Target, glutathione S-transferase zeta class-like isoform X1 from Iris pallida (possibly a single domain): MGDKFSRDEKIAWSQHHIARGFTALEKLLKGSAGKYATGDEPLLADVFLAPQIFAAINRFQMDMSAYPTLARINEAYDELPAFQAALPARQPDAPSSA

Starting antibody Fv: VH: EVQLLESGGGLVQPGGSLRLSCAASGFTFSYYSMNWVRQAPGKGLEWVSSIRAYTGKTYYADSLKGRFTISRDNSKNTLYLQMNSLRAEDTAVYYCARLGNNENDIWGQGTLVTVSS VL: QSVLTQPPSASGTPGQRVTISCTGTSSDGVYLESLSWYQQLPGTAPKLLIYGNSNRPSGVPNRFSGSKSGTSASLAISGLRSEDFADYYCGTYDNISKRQVFGGGTRLEIK

The predicted pose of the binder on its target:
Amino acid sequence: MGDKFSRDEKIAWSQHHIARGFTALEKLLKGSAGKYATGDEPLLADVFLAPQIFAAINRFQMDMSAYPTLARINEAYDELPAFQAALPARQPDAPSSA
Amino acid sequence: EVQLLESGGGLVQPGGSLRLSCAASGFTFSYYSMNWVRQAPGKGLEWVSSIRAYTGKTYYADSLKGRFTISRDNSKNTLYLQMNSLRAEDTAVYYCARLGNNENDIWGQGTLVTVSS
Amino acid sequence: QSVLTQPPSASGTPGQRVTISCTGTSSDGVYLESLSWYQQLPGTAPKLLIYGNSNRPSGVPNRFSGSKSGTSASLAISGLRSEDFADYYCGTYDNISKRQVFGGGTRLEIK
């Protein structure tokens, strides 16, 4: 019975847990981030983090101003064509994009 | 209180130039991407330009064809729009807006630009 | 041109419910994940009414509600009041082209 909760309740639950994770990541990255999560070149951590921030913004409507380091590195991800091509909005299960 | 206040509008002849300013207060300006949005008399909202908070990268509506330049000065909490080679179709109220994630969550009251002989 | 289409007008009577539609079309395959609605009272600046398809900012009454299914979205206003006379715009952010997009606007008349 995975659908016993309303959609609003499921979204609020997800937002709470994302906020906890992003609060911890913000503290961790504040002292170690460069242009990207671990330095000035994108590494494996960025490959996993970029789609998580995208989903947090677009599916769960998280206020990223609370996480300025994450917001900053997410802007840097926008300049990487490979990261843009991999975003969920461009996957087969998204509304049509040519 | 979070506020945006535009200035610099006025009457200008075709081919002229004008610089708009938007003074921000009540929030950490450097954390936010910013937009200019315009509205011709009796018409709808039209996005003009954006500037990103951290990279400073700029984006423009295709209709501007390189005539406008958006910029910001984080030390003065001020957004600018330099408008060159103005045309009659640029006549509009110009709004400064703060971009939350994807939405314009705070708007100024606008400044009127009239391009006429 | 806008890729978001709204009816140019809508009307309702005090106390009733009205819906305003916003339909996305995309010539380049843009995915419209997050829709916002703006209210513009006569002679004033726009104000954010709905973000993220259905969320209300603080201070927006719950009689304003938003929904989205695919490329189609609706703003519903229940308990219509004379002060709801305004223009309503939908908007979205195109994460591919990095452009803001607005619908053409809907003028709501209270009769």
């Amino acid at each position: 019975m995975g659908d016993k909760f309303s959609r609003d309740e499921k979204i609020a639950w997800s937002q709470h847990h994302i906020a906890r994770g992003f609060t911890a990541l913000e503290k961790l990255l504040k002292g170690s981030a460069g242009k990207y999560a671990t330095g000035d070149e994108p590494l494996l951590a960025d490959v996993f983090l970029a789609p998580q921030i995208f989903a947090a913004i677009n599916r769960f409507q998280m206020d990223m101003s609370a996480y300025p380091t994450l917001a900053r590195i997410n802007e840097a991800y926008d300049e990487l064509p490979a990261f843009q091509a991999a975003l969920p909005a461009r996957q087969p299960d998204a509304p049509s994009s040519a | 209180e979070v506020q945006l206040l535009e200035s610099g509008g006025g009457l200008v002849q075709p081919g002229g130039s004008l610089r708009l300013s938007c003074a921000a207060s009540g929030f950490t300006f450097s954390y936010y991407s910013m937009n200019w949005v315009r509205q011709a008399p009796g018409k709808g909202l039209e996005w003009v330009s954006s500037i990103r908070a951290y990279t400073g990268k700029t984006y423009y509506a295709d209709s501007l064809k390189g005539r406008f330049t958006i910029s910001r000065d984080n030390s003065k909490n001020t957004l600018y729009l330099q408008m060159n080679s103005l045309r009659a179709e640029d006549t509009a109220v110009y709004y400064c807006a703060r971009l939350g994630n994807n939405e314009n969550d705070i708007w100024g009251q606008g400044t009127l630009v009239t391009v006429s002989s | 041109q806008s890729v978001l289409t709204q009816p140019p007008s809508a009307s309702g009577t005090p106390g009733q419910r009205v819906t305003i539609s916003c339909t996305g079309t995309s010539s380049d395959g843009v995915y419209l994940e997050s829709l916002s609605w703006y209210q513009q009272l006569p002679g004033t600046a726009p104000k954010l009414l709905i973000y993220g398809n259905s969320n209300r900012p603080s201070g927006v009454p719950n009689r304003f509600s938003g929904s989205k299914s695919g490329t189609s979205a609706s703003l519903a206003i229940s308990g219509l009041r004379s002060e709801d006379f305004a223009d309503y715009y939908c908007g979205t952010y195109d994460n591919i082209s990095k452009r803001q997009v607005f619908g053409g606007g809907t003028r709501l008349e209270i009769k």

The site was largely helical, with numbering here sequential along each chain. Heavy CDR-H2 gathered around the target's Glu75, CDR-H1 lay against Ser65 and Pro68, and CDR-H3 reached Ile57, Asn58 and the loop backbone at Met62 and Met64. The light chain met the target's Gln61, Asp78, Gln84 and Ala89. All structures and binding verdicts here came from modeled, scored interfaces, not from measurement.

## Round 1

Heavy R52K and N104A with light Y31F left predicted binding about level, and the starting design remained the incumbent. Heavy Lys52 still lay against the target's Glu75 but lacked arginine's salt bridges to Glu75 and Asp78. Light Phe31 left the target's Ala89, heavy 104 made no steady contact either way, and the pose shifted. The contacts did not explain why these losses cost so little.

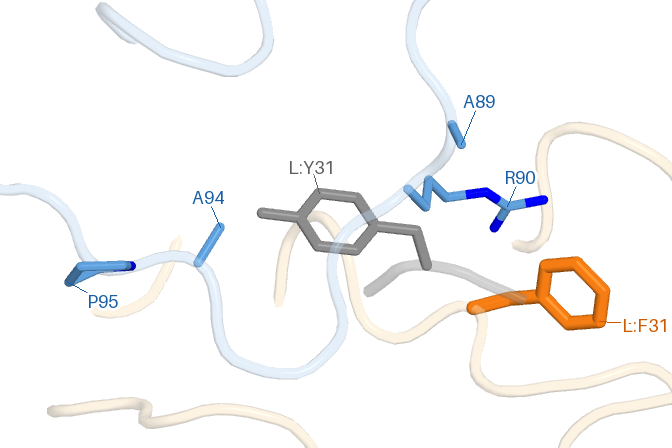
Light Y31F near target Ala89 and Arg90, with the old side chain gray, the new one orange and target residues blue. The close-ups each come from a single predicted structure, whose polar contacts are dashed; some don't hold up in repeat predictions, and the text doesn't count them.

## Round 2

Heavy Y32H and N101L with light Y31W brought a large predicted loss. No reliable pose emerged. Heavy Tyr32 had hydrogen-bonded to the target's Ser65, and heavy Asn101 to the backbone of Met62 and Met64. Leucine's side chain cannot form such bonds, a plausible but unisolated cause.

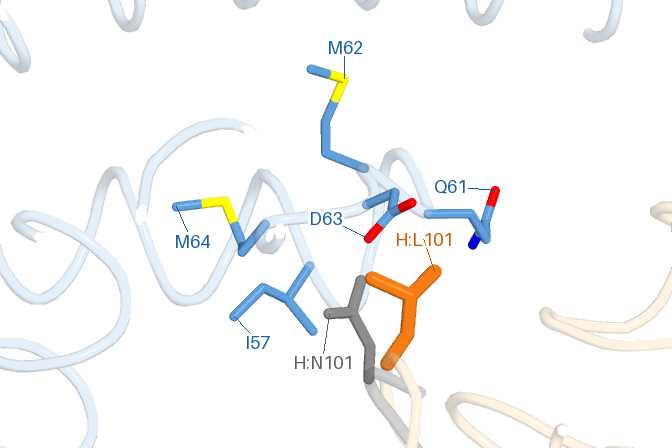
Heavy N101L beside target Ile57, Met62 and Met64.

## Round 3

The variant with heavy Y54Q and T55H and light S34H was expected to be a much weaker binder. The model could not place it confidently. Heavy Tyr54 and Thr55 had both held the target's Glu75, and light Ser34 had bonded to Gln61. Histidine rings may have crowded spots occupied by small hydroxyl side chains.

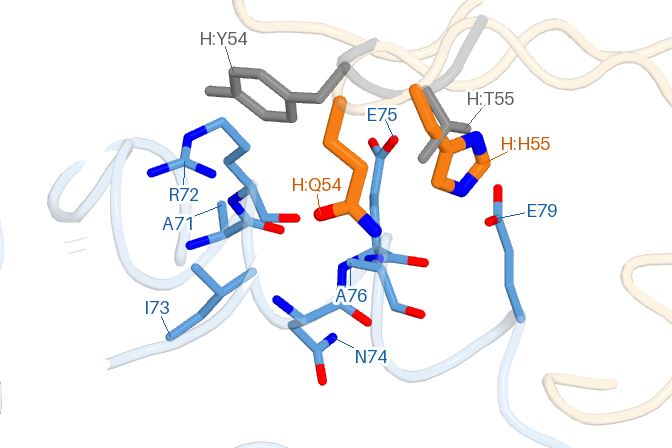
Heavy Y54Q and T55H laid onto the earlier pose, near target Ala71, Arg72 and Glu75.

## Round 4

Heavy Y31R and E103N with light S54N produced a predicted gain and became the incumbent. Heavy Arg31 kept tyrosine's contact with the target's Pro68 and added a hydrogen bond to the Ser65 backbone, suiting a long side chain with a donor tip. The other two positions had no steady contact. As the pose shifted, light Asn95 bonded to the target's Gln84 and heavy Asn102 released Asn58, so the arginine could not claim sole credit.

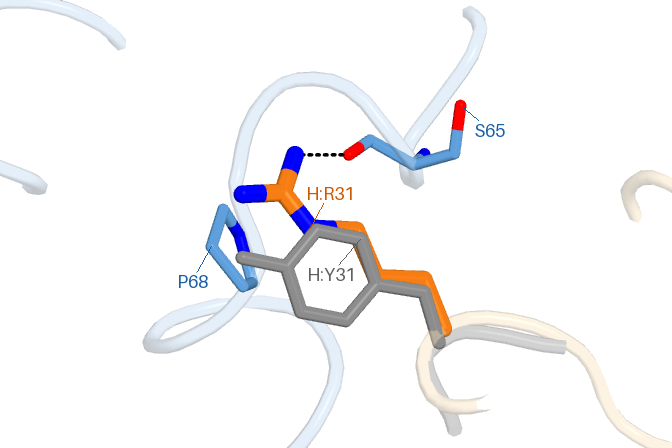
Heavy Y31R beside target Ser65 and Pro68.

## Round 5

Heavy R52D, Y54T and N101S were computed to be highly unfavorable, yielding no dependable pose. Aspartate put a negative charge where heavy Arg52 had paired with the target's Asp78, next to Glu75, making repulsion likely. The other two changes shortened side chains that had rested on the target's Pro68–Glu75 stretch and Ile57.

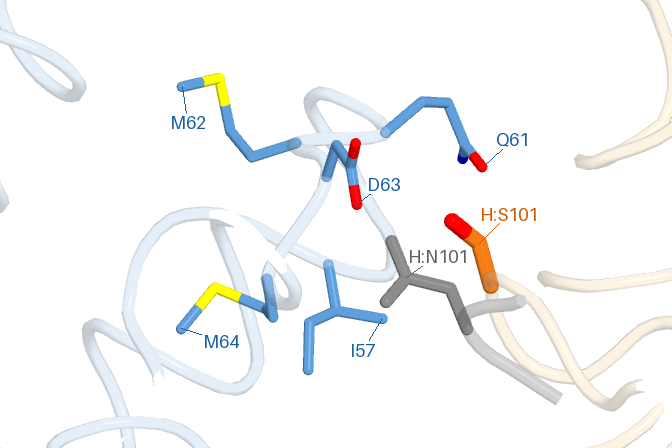
Heavy N101S laid onto the earlier pose, near target Ile57, Met62 and Met64.

## Round 6

With heavy A53H and Y54N and light G29M, the design was far inferior by the score. Its placement was uncertain. Heavy Ala53 and Tyr54 had both offered backbone hydrogen bonds to the target's Glu75, which a bulkier residue at 53 might have disturbed. Light Gly29 had no steady contact to lose.

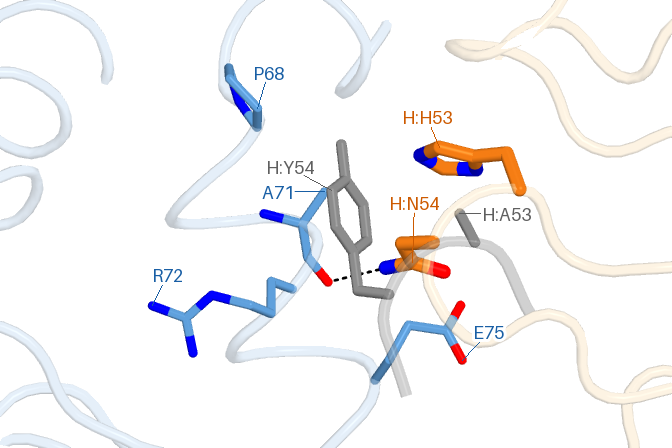
Heavy Y54N and A53H near target Pro68, Ala71, Arg72 and Glu75.

## Round 7

Heavy S33K with light N53D and N95Y was superior by the score and took over as incumbent. Light Asn95 had bonded to the target's Gln84, whereas tyrosine packed against Phe54 and Asn58 and hydrogen-bonded to the latter. A ring with a polar tip plausibly suited that mixed patch. Light Glu33 also reached the target's Phe54, and light Tyr93 bonded to Asp78. Heavy 33 still only grazed Glu75, and light 53 made no steady contact.

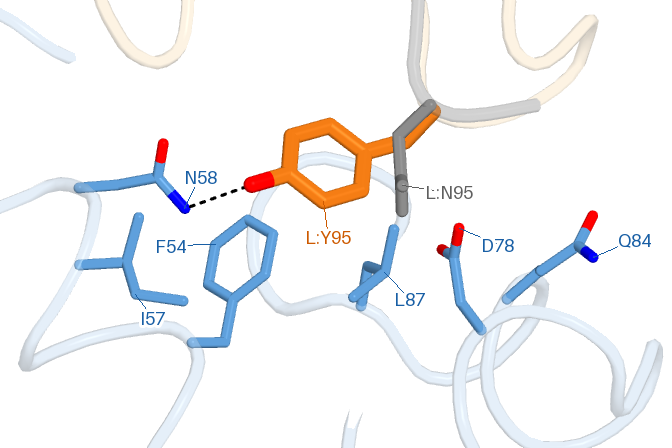
Light N95Y among target Phe54, Asn58, Gln84 and Leu87.

## Round 8

A large predicted loss followed heavy Y54K and light Y31D. No convincing pose was found. Heavy Tyr54 had covered the target's Pro68, Ala71, Arg72 and Glu75, and lysine would bring positive charge toward Arg72. Light Tyr31 had no steady contact in this incumbent, making the heavy change the likelier cause.

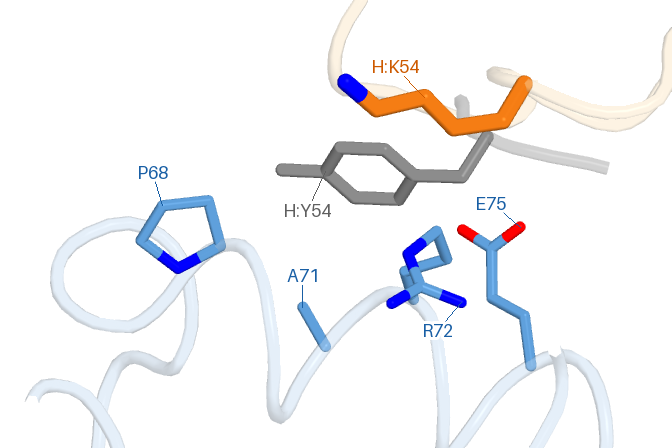
Heavy Y54K near target Pro68, Ala71, Arg72 and Glu75.

## Round 9

Heavy A53K and N101W were expected to make a far weaker binder. Again the pose was unresolved. Both enlarged residues that had sat close against the target, heavy Ala53 at Glu75 and Asn101 at Ile57 and the Met62 backbone, so crowding was a reasonable inference.

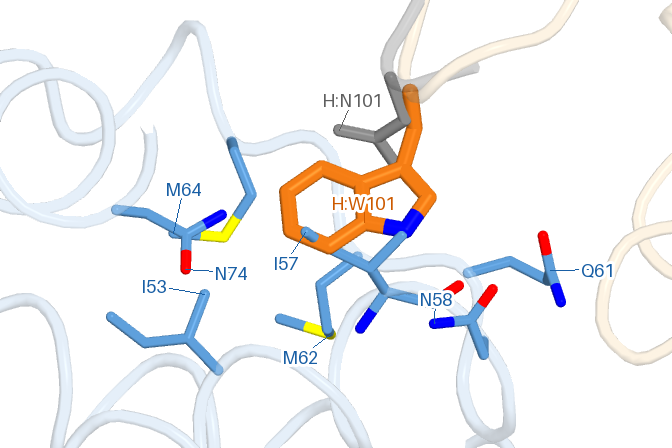
Heavy N101W laid onto the earlier pose, near target Ile57, Asn58, Met62 and Met64.

## Round 10

Heavy G100R and light Y51I were computed to be favorable, and both passed into the new incumbent. Where glycine had made no steady contact, heavy Arg100 bonded to the target's Gln61 backbone and lay against Asp63, a fitting neighbor for a positive charge. Light Ile51, in the framework, retained tyrosine's contact with Gln61. Light Asn55 joined it there and light Ser34 bonded to the target's Asn58, although light Glu33 lost touch with Asn58.

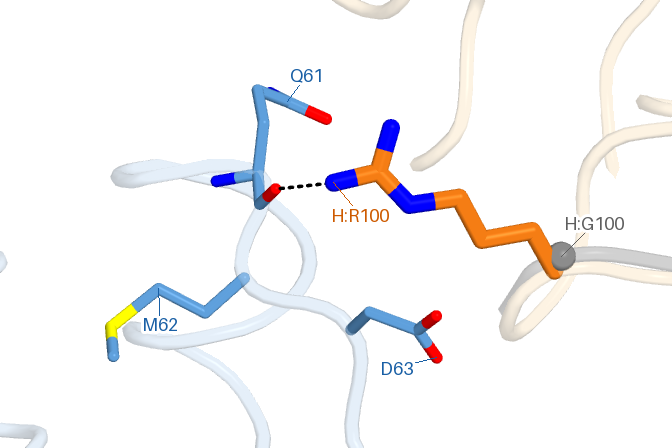
Heavy G100R beside target Gln61, Met62 and Asp63.

## Round 11

Light Y31D, I51Y and Y95N, the latter two reversions, gave a predicted loss. Light Tyr31 had by now settled against the target's Ala89 and Arg90, and aspartate gave up both. Light Asn95 kept the target's Phe54 and Asn58 but no longer reached Leu87, while light Tyr51 still met Gln61. Heavy-chain contacts with Glu79 and the Gln61 backbone also disappeared, which a new bond from light Lys98 to Gln84 apparently did not offset.

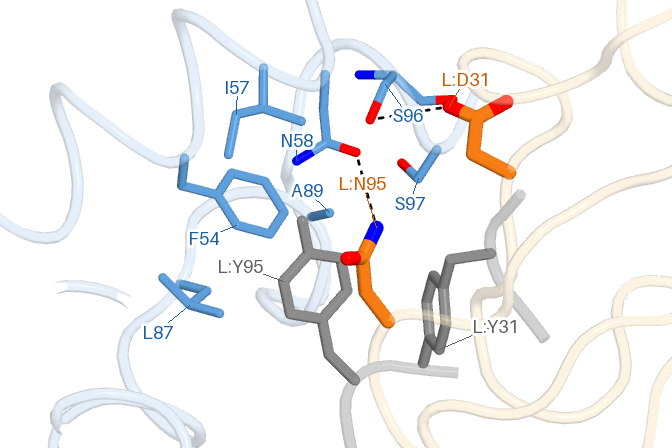
Light Y95N and Y31D near target Phe54, Asn58, Leu87 and Ala89.

## Round 12

Heavy Y32W and Y54Q proved inferior by the score. Heavy Trp32 packed against the target's Asp63 and Ser65 but lost tyrosine's hydrogen bond to Ser65, and neighboring Arg31 lost its own. Heavy Gln54 preserved all of tyrosine's contacts, so a ring was not essential for making them. The weakened hold on Ser65 was the more visible explanation.

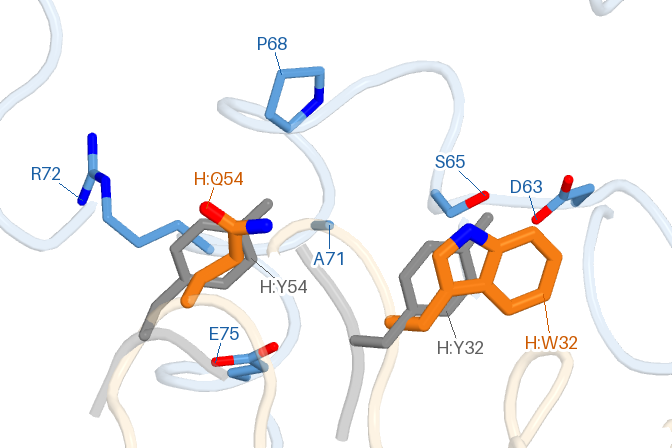
Heavy Y54Q and Y32W near target Asp63, Ser65, Pro68, Arg72 and Glu75.

## Round 13

Heavy Y59N and N101D with light Y95L were computed to be strongly unfavorable. Heavy Asn59 fell short of the target's Glu79, to which tyrosine had bonded. Heavy Asp101 kept the backbone bond to Met64 but lost that to Met62, and placed its charge near the target's Asp63. Light Leu95 still covered Phe54 and Leu87 but could not bond to Asn58. Any of these could have contributed.

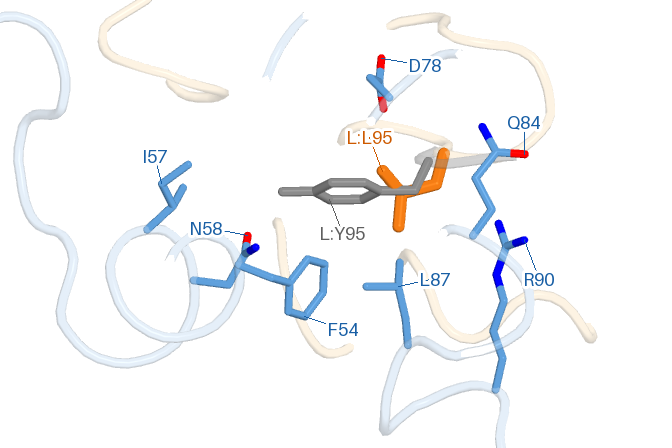
Light Y95L among target Phe54, Asn58 and Leu87.

## Round 14

The design carrying heavy R31I and R52S and light G29A was expected to bind much more weakly. Heavy Ile31 only brushed the target's Ser65, giving up the backbone bond and Pro68. Heavy Ser52 scarcely reached Glu75 and lost the Asp78 salt bridge, while light 29 stayed marginal to Arg90. The pose shifted, and heavy Tyr54, Arg100 and Asn101 each shed a contact, suggesting that the replaced arginines had helped seat the heavy chain.

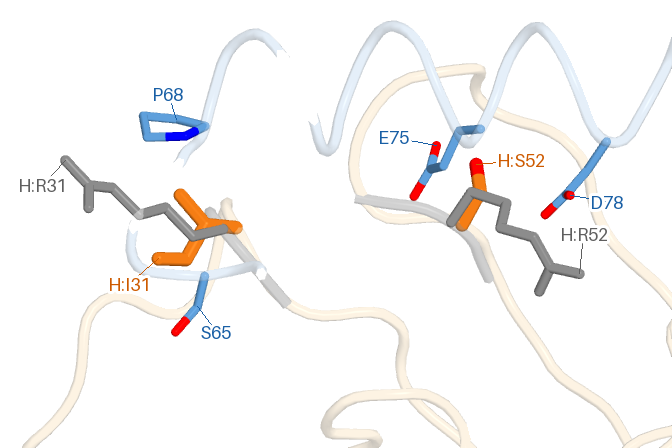
Heavy R31I and R52S near target Ser65, Pro68, Glu75 and Asp78.

## Round 15

Light N55A and I96L were roughly neutral by the score, and the incumbent stood. Light Ala55 touched the target's Gln61 as asparagine had, suggesting that the amide mattered little. Light Leu96 kept Gln84 but left Arg90, while light Lys98 gained contact with Glu79.

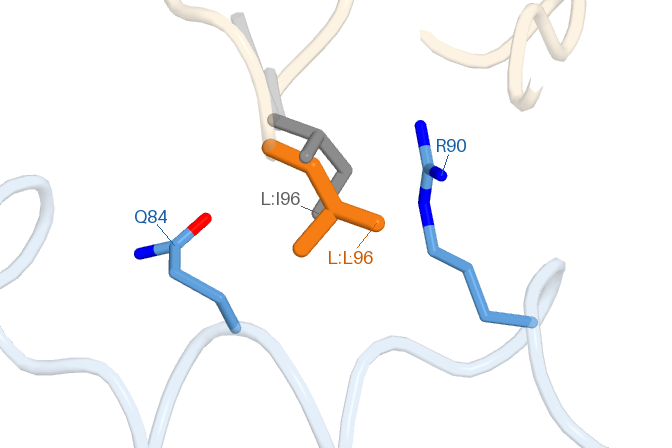
Light I96L beside target Gln84 and Arg90.

## Round 16

Heavy Y59S with light G29L and S34I registered a predicted loss. Heavy Ser59 could not reach the target's Glu79, and light Ile34 replaced a hydrogen bond to Asn58 with simple packing. Light 29 lost its faint touch on Arg90, and heavy Arg100 its bond to the Gln61 backbone. The missing polar contacts probably accounted for the decline.

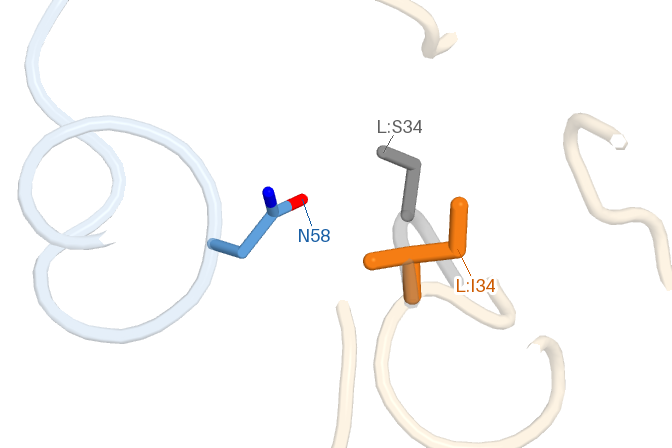
Light S34I beside target Asn58.

## The resulting design

The best design came from round 10 and was far superior to the start by the score, with a confidently modeled interface. It carried heavy Y31R, S33K, G100R and E103N, and light Y51I, N53D, S54N and N95Y. In its model, light Asp53 and Asp94 also formed salt bridges with the target's Arg7 and Arg90, respectively.

Final sequence: VH: EVQLLESGGGLVQPGGSLRLSCAASGFTFSRYKMNWVRQAPGKGLEWVSSIRAYTGKTYYADSLKGRFTISRDNSKNTLYLQMNSLRAEDTAVYYCARLRNNNNDIWGQGTLVTVSS VL: QSVLTQPPSASGTPGQRVTISCTGTSSDGVYLESLSWYQQLPGTAPKLLIIGDNNRPSGVPNRFSGSKSGTSASLAISGLRSEDFADYYCGTYDYISKRQVFGGGTRLEIK

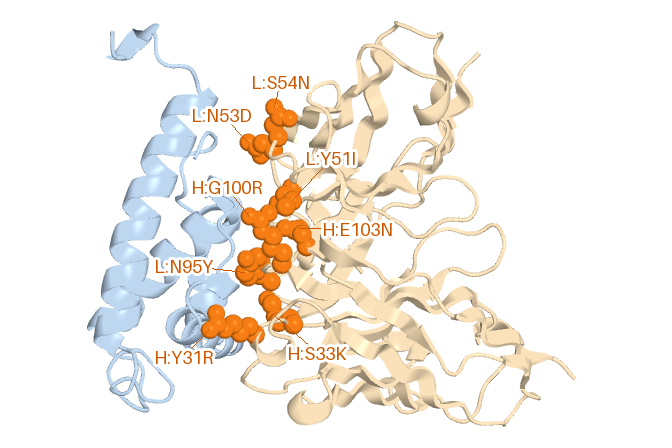
The whole final complex, with the target pale blue, the binder pale orange and side chains that differ from the start as orange spheres.

## What the target wanted

Changes always came in groups, so preferences at single positions remained inferences. On the heavy chain, the predictions favored a compact CDR-H2 around the target's Glu75, with Ala53, Tyr54 and Thr55, flanked by a long positive side chain at 52 near Asp78 and tyrosine at 59 reaching Glu79. They favored hydrogen-bond donors at Ser65, from heavy Arg31 and Tyr32, and along the Gln61–Met64 backbone, from heavy Arg100 and a small, neutral Asn101.

On the light chain, they favored tyrosine at 95 to cover the target's Phe54 and Leu87 while bonding to Asn58, and serine at 34 as another partner for Asn58. Light 55 and 96 tolerated modest substitutions.

The predictions argued against negative charge at heavy 52 or 101, extra bulk at heavy 53, 55 or 101, shortening heavy 59, and trading hydrogen bonds for plain packing. Every variant that replaced heavy Tyr54 or Asn101 was computed to be unfavorable.